# Side-chain replacements in a minibinder against a FAS1 domain protein

A proline sits in a loop just beyond a pair of leucines in the FAS1 domain-containing protein from Pseudomonadota, its rigid ring followed directly by a glutamate. This protein was the target, and the starting binder was a 69-residue, three-helix minibinder.

Target sequence: MDRRSTLKLIGGGAALVTLSACAQPQDPDIVDVASGDPNFSTLVAAVAAADLVDTLKGPGPFTVFAPTNDAFAALPAGTLDSLLLPENKDQLVNILTYHVVPGQITAGDVLGTRQNVTTVQGGTLDVNGIVGKFGSGVTVNGANVIQLDIFASNGVIHAIDQVLLP

Starting binder: SDDEAVVKAMRAVIKGMGNMDEKAARRAMKRMRRLIKKMSGKKAKDYEKIAKKYYKIYKYFFAKMRAHQ

The predicted pose of the binder on its target:
Amino acid sequence: MDRRSTLKLIGGGAALVTLSACAQPQDPDIVDVASGDPNFSTLVAAVAAADLVDTLKGPGPFTVFAPTNDAFAALPAGTLDSLLLPENKDQLVNILTYHVVPGQITAGDVLGTRQNVTTVQGGTLDVNGIVGKFGSGVTVNGANVIQLDIFASNGVIHAIDQVLLP
Amino acid sequence: SDDEAVVKAMRAVIKGMGNMDEKAARRAMKRMRRLIKKMSGKKAKDYEKIAKKYYKIYKYFFAKMRAHQ
């Protein structure tokens, strides 16, 4: 219960109000959420290889367009293996940060709109929520968003079916 | 080459995580560390940093999966 309790409330029953509400006791961040889903195991490993774990655990908010394992598997053979070499770390960082947008962009922000958003990498993404026929109805640079609004404590994840390349 | 063997072990850790196979991921993690231990110089240091990150993520991943499932 309550450590929260201690917020002294004034009263006793402390819990009268409140409760709270809120989020889960653990407040999982983007990395926590992605790490709990086997469909993002490739992304999580790539983020670790790029030394971006601490960045994505930062205060945010961030929006992450997260490729699934199948999205990574669609890259030309050998592409991921090459990006995982230490000598190619800067290229891996460039690609991964192209998937991250500062700020929280939810389904409510994109459905019915089309907008360009600037990524942490510096390039832009064409986020198109006008009339989709597959999945969520949203594309990002033509990649389909297959699941919107996977919320985390420091942002939101949208699953996509292709790796975005700057 | 040594790089190819380490990358293959990295991919095996990823595959074990994606298949929810903790034993396979653990074996791949151990193999990665053994391969890196036999390397030297800057390349070994670079791979060691990556392996430490992989170890933390792999442990966290399976802990989250057990708690969540």

Nothing here was measured; every structure and every effect on binding was computed. In each round, a script made replacements in the working design, meaning the best binder up to that point. The starting binder had no reliably predicted position on the target.

1. The replacements were K53->I/K64->G, and the predicted effect was a looser hold on the target. Both removed a positive charge from binder helix 3, and glycine may also have made that helix less stable. Neither design docked convincingly, so contacts could not explain the result. Both lysines stayed.

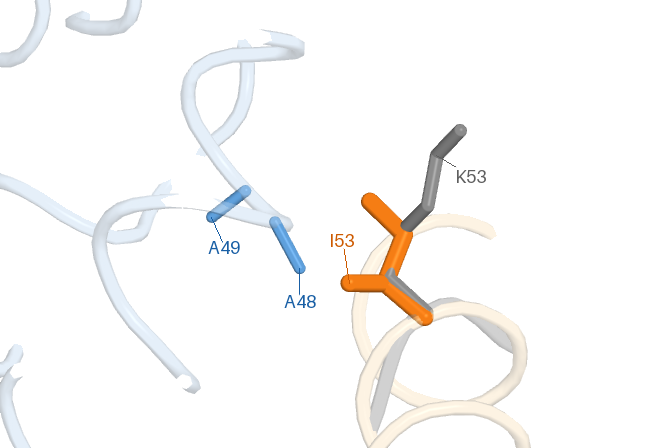
K53->I near target A48 and A49, with the old binder laid onto the new pose, the old side chain gray, the new one orange and target residues blue. Here and below, any dashes link polar atoms that lie close in one sampled model; the text goes by what most predictions agree on, which may be fewer bonds.

2. When I14->V was introduced into the working design, predicted binding declined. This shortened a branched hydrophobic side chain in binder helix 1 by one carbon. Some packing may have been lost, but there was no trustworthy complex to check that against. Isoleucine was retained.

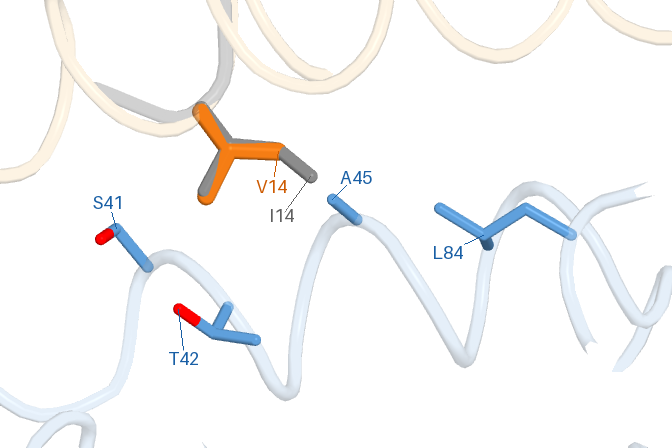
I14->V with target S41, T42, A45 and L84.

3. The M10->W/Y54->M/Y60->R variant had a looser modelled grip than before. Binder helix 1 gained a bulky ring, while helix 3 traded two tyrosines for flexible side chains, one of them charged. The binder's placement remained uncertain and no single replacement could be blamed. All three were dropped.

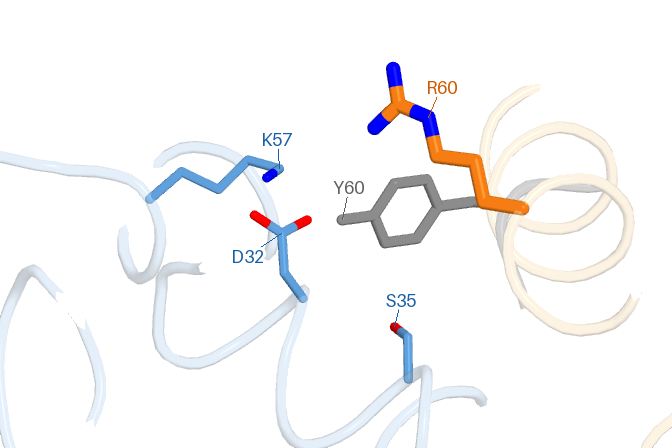
Y60->R with target D32, S35 and K57.

4. Put simply, R11->H/M17->N/Y47->V was predicted to make the binder stick less tightly. Its first helix lost an arginine and a hydrophobic methionine, and its third lost an aromatic ring. With no dependable interface before or after, the cause stayed unclear, and the starting sequence remained the working design.

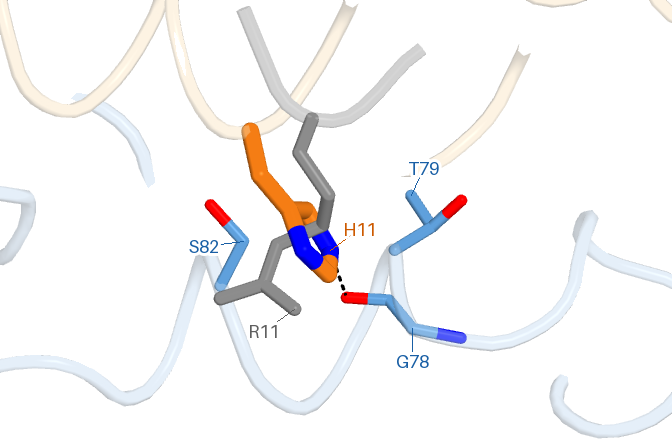
R11->H near target G78, T79 and S82, with the old binder laid onto the new pose.

5. I57->L/K64->M appeared highly beneficial to predicted binding. The binder now took up a well-defined position, with L57 of helix 3 against target V44 and A45, and M64 against target D32. Leucine favors helices more than isoleucine does and suited that small hydrophobic patch, while methionine offered lysine's reach without its charge. Either or both could have produced the gain, and the pair entered the working design.

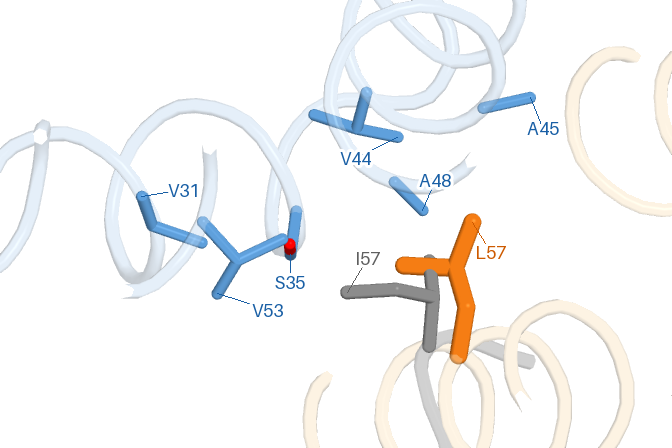
I57->L with target V31, S35, V44, A45, A48 and V53.

6. The replacement was R11->I, and the computed hold was neither tighter nor looser. In binder helix 1, arginine had lain against target L80 and L84 and formed a salt bridge with D81. Isoleucine simply touched D81 and L84. Elsewhere, binder Y54 gained a hydrogen bond to the backbone of target A45, while binder D3, I50 and K53 drew away from target L85, P86 and K89, respectively. The salt bridge seemed dispensable, or its loss was offset. R11 stayed.

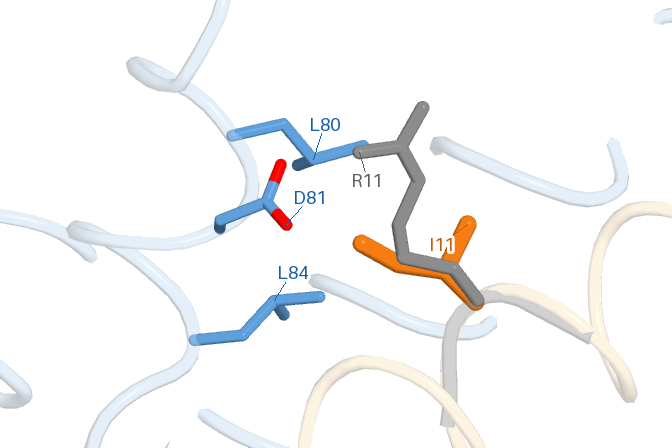
R11->I with target L80, D81 and L84.

7. When V7->F went into the working design, predicted binding fell sharply. The valine, in binder helix 1, had nestled against target D81, L84 and L85; with phenylalanine, the binder could no longer be placed reliably. The likely reading was that this spot accommodated a compact hydrophobic group but had no room for a ring. Valine was kept.

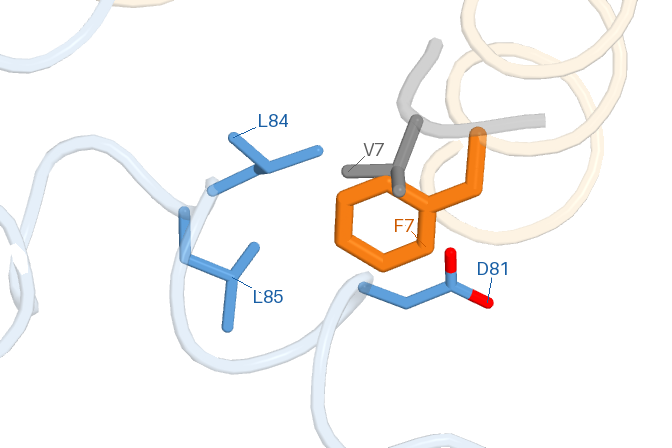
V7->F with target D81, L84 and L85.

8. The V7->N/G18->L variant's predicted grip was far looser than before. Asparagine put a polar amide where binder V7 had met target L84 and L85. Leucine added bulk farther along helix 1, where the backbone of G18 had hydrogen-bonded to target S41. The defined docking was lost, plausibly through either change, and neither was carried forward.

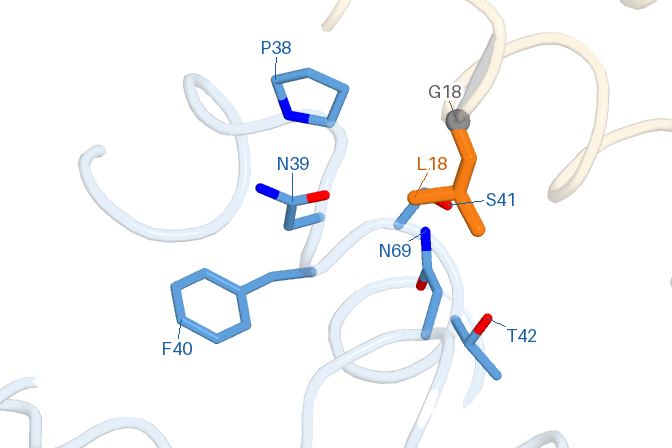
G18->L near target P38, N39, S41 and N69, with the variant laid onto the earlier design's pose.

9. In short, I50->H made the modelled binder stick much less tightly. Isoleucine in binder helix 3 had rested on P86, the target's loop proline, and the histidine variant found no settled position. A proline ring presents a nonpolar face, which probably suited an aliphatic partner better than a polar imidazole. I50 remained.

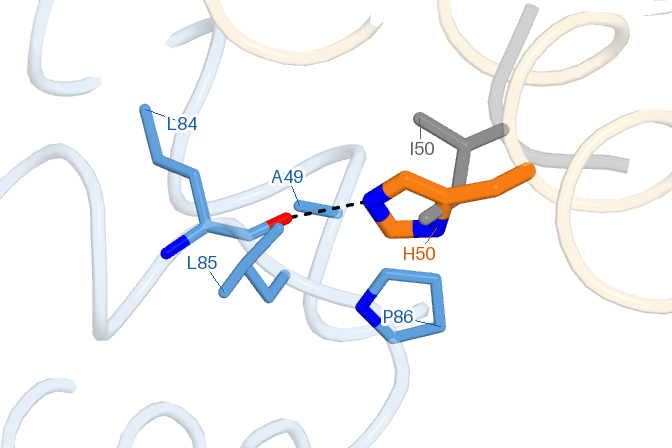
I50->H with target A49, L84, L85 and P86.

10. G18->H/Y47->D appeared severely detrimental to computed binding. Binder G18 had made its backbone hydrogen bond to target S41, and binder Y47 had leaned on target P86 from helix 3; afterward, no credible arrangement remained. Histidine may have crowded the close approach to S41, or aspartate may have been too short and polar to cover the proline. Both were discarded.

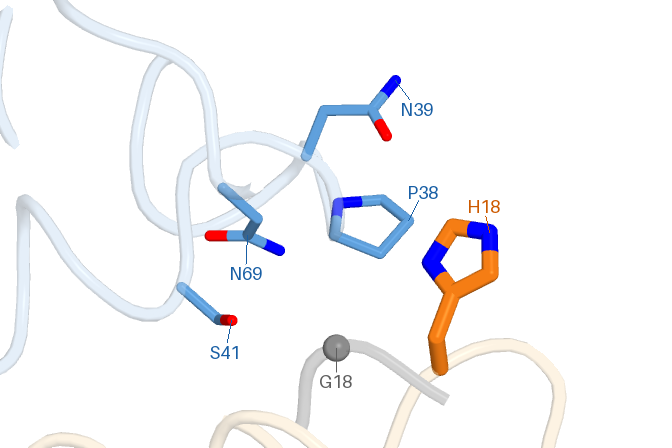
G18->H near target P38, N39, S41 and N69, with the variant laid onto the earlier design's pose.

11. The replacement was M20->G, and the predicted hold became tighter. Methionine, in the loop after binder helix 1, had touched target P38, whereas glycine made no lasting contact. The contacts alone did not explain the gain, though glycine may have let the loop turn with less strain. G20 joined the working design.

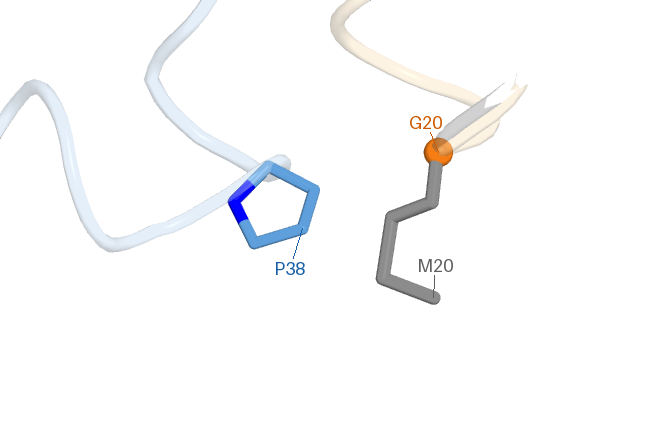
M20->G with target P38.

12. When I50->L was introduced, predicted binding held steady. Leucine preserved the contact with target P86 and also reached A49. Binder L57 picked up target A48, but binder D3 and V7 lost touch with target L85 and L84, respectively. Set beside the histidine result, this suggested that nonpolar character mattered more at position 50 than exact branching. The working design kept isoleucine.

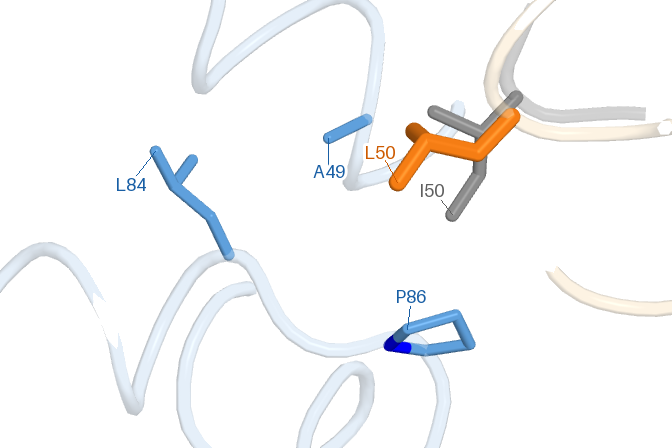
I50->L with target A49, L84 and P86.

13. The Y60->F variant's computed grip was much looser than before. The ring in binder helix 3 still lay against target D32 and S35, but without the hydroxyl its hydrogen bond to D32 was gone. Binder V7 also parted from target L84, though that had happened in round 12 at no net cost. The hydrogen bond to the aspartate was therefore the likelier explanation, and tyrosine stayed.

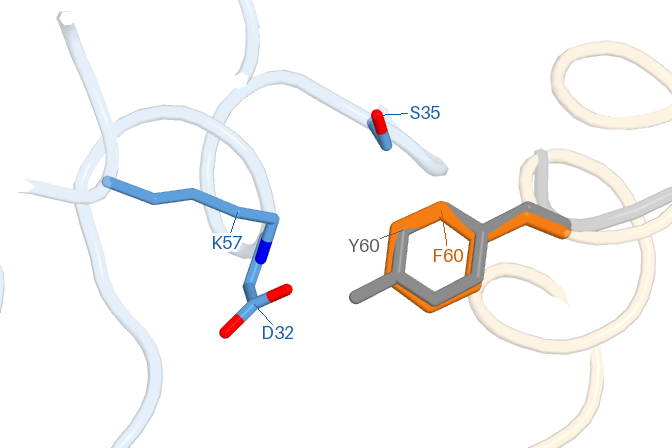
Y60->F with target D32, S35 and K57.

14. Taken together, R26->K/Y54->F/L57->N made the binder stick more tightly in the prediction. Binder position 26, in helix 2, had no persistent target contact with either side chain. F54 met target A45 as tyrosine had, while N57 touched target A48 in place of leucine's V44 and A45. Binder K53 now settled against target A48, A49 and D51, so a small adjustment of helix 3 may have brought the lysine to an acidic partner. The credit could not be divided, and all three replacements were carried forward.

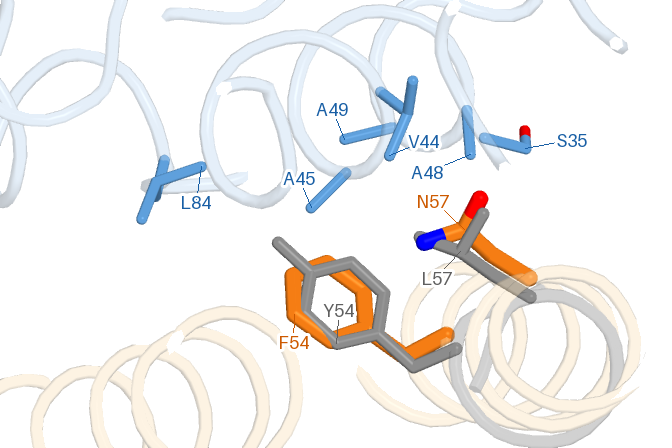
L57->N and Y54->F with target V44, A45, A48, A49 and L84.

15. The replacement was R11->K, and the expected hold on the target was about the same. Lysine maintained the salt bridge with target D81 and lay against that residue instead of L80. As with isoleucine in round 6, this binder position seemed to tolerate a change in its contacts. Arginine remained in the working design.

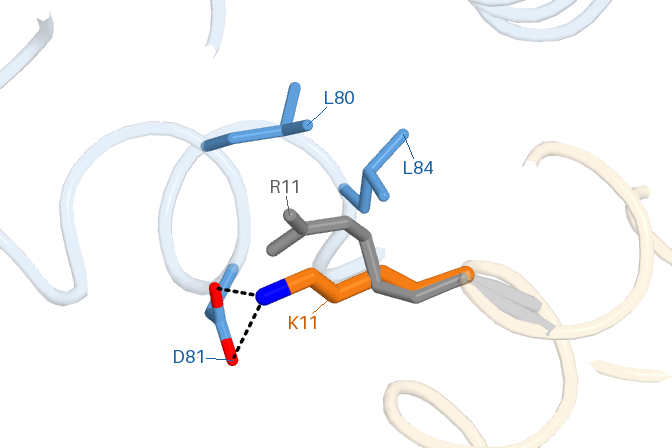
R11->K with target L80, D81 and L84.

16. When R11->V/G18->A/M64->L was introduced, modelled binding declined steeply. The binder lost its clear placement, in which R11 had paired with target D81, G18 had bonded to target S41, and M64 had covered target D32 and S35. Given the earlier tolerance at position 11, suspicion fell more on the added methyl group at 18 or the branched side chain at 64, but neither was tested alone. None was kept.

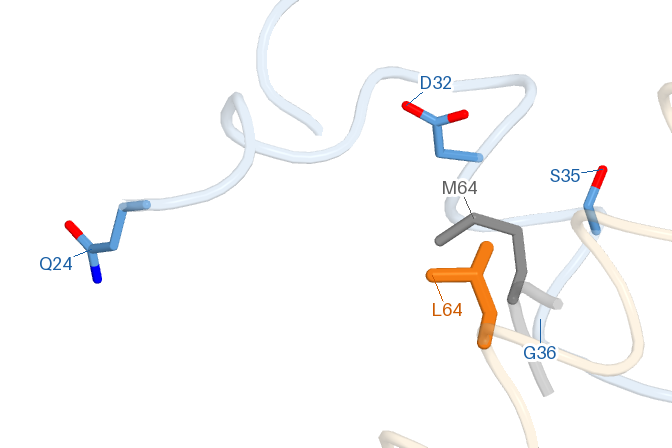
M64->L with target Q24, D32, S35 and G36.

17. The G20->M/F54->Y/N57->I variant had a looser predicted grip than the working design. These replacements restored starting residues: binder M20 touched target P38 again, Y54 stayed on target A45, and I57 met target V44 as well as A48. Binder R11 also reached target L84, and binder Y60 hydrogen-bonded to target K57, so the added contacts did not explain the decline. Undoing round 11 plausibly contributed. The variant was set aside, but its defined docking with I57 hinted that M64 had mattered in round 5.

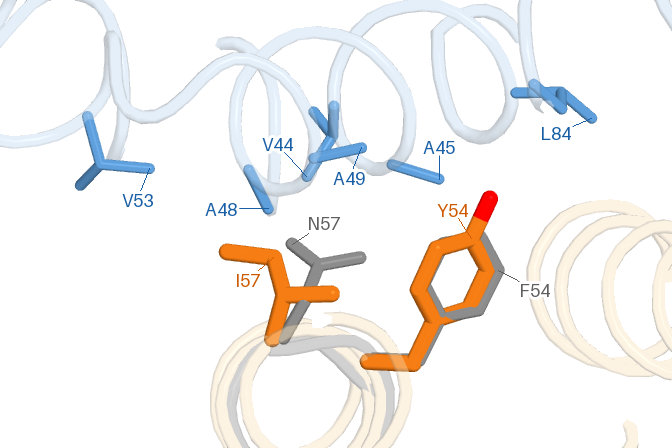
N57->I and F54->Y with target V44, A45, A48, A49, V53 and L84.

18. F61->V appeared inconsequential for predicted binding. Phenylalanine in binder helix 3 had spread across target S35, D37, P38, S41 and V44, whereas valine reached only S35. Binder M17 lost target S41, and binder Y60 gained a hydrogen bond to target K57. Either that bond compensated or the ring contributed less than its broad footprint suggested. F61 was retained.

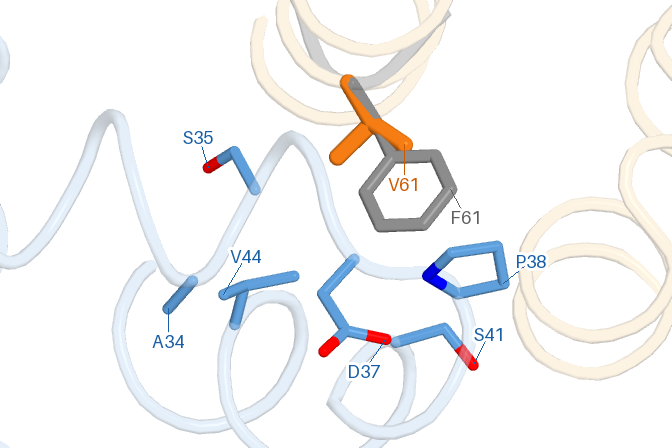
F61->V with target S35, D37, P38, S41 and V44.

The best design overall came from round 14 and carried M20->G/R26->K/Y54->F/I57->N/K64->M relative to the start. It was predicted to bind far better than the starting binder, through a confidently modelled interface.

Final binder: SDDEAVVKAMRAVIKGMGNGDEKAAKRAMKRMRRLIKKMSGKKAKDYEKIAKKFYKNYKYFFAMMRAHQ

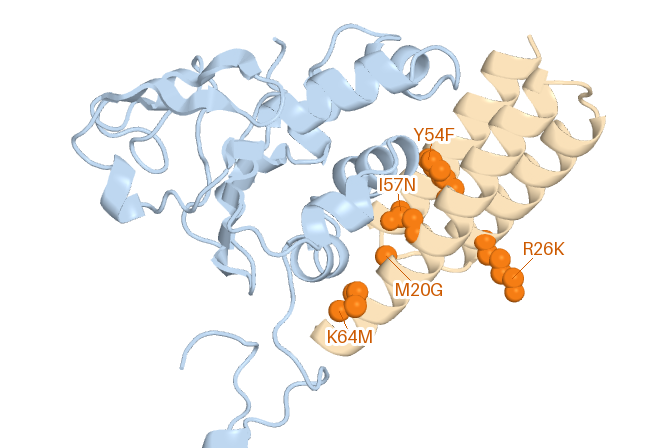
The final complex, with the target pale blue, the binder pale orange and the side chains that differ from the start as orange spheres.

For this target, the predictions favored a binder that laid helices 1 and 3 across a mostly nonpolar surface with acidic edges. In helix 1, that meant a compact hydrophobic V7 against target L85, M10 against target L84, and isoleucine rather than valine at 14, beside target T42 and A45. Glycine was the safest choice at 18, next to target S41, although it was only ever replaced along with other residues.

In helix 3, they favored an aliphatic residue at 50, joining Y47 on target P86, and tyrosine at 60, whose hydroxyl could bond to target D32. Binder F54 on target A45, N57 on target A48 and M64 on target D32 and S35 all arrived in favorable combinations, and binder K53 ended in a salt bridge with target D51. Glycine was preferred to methionine at loop position 20, while position 11 accepted lysine or isoleucine and 61 accepted valine. The clearest things to avoid, according to the predictions, were a bulky ring at binder position 7, histidine at 50 and loss of the hydroxyl at 60.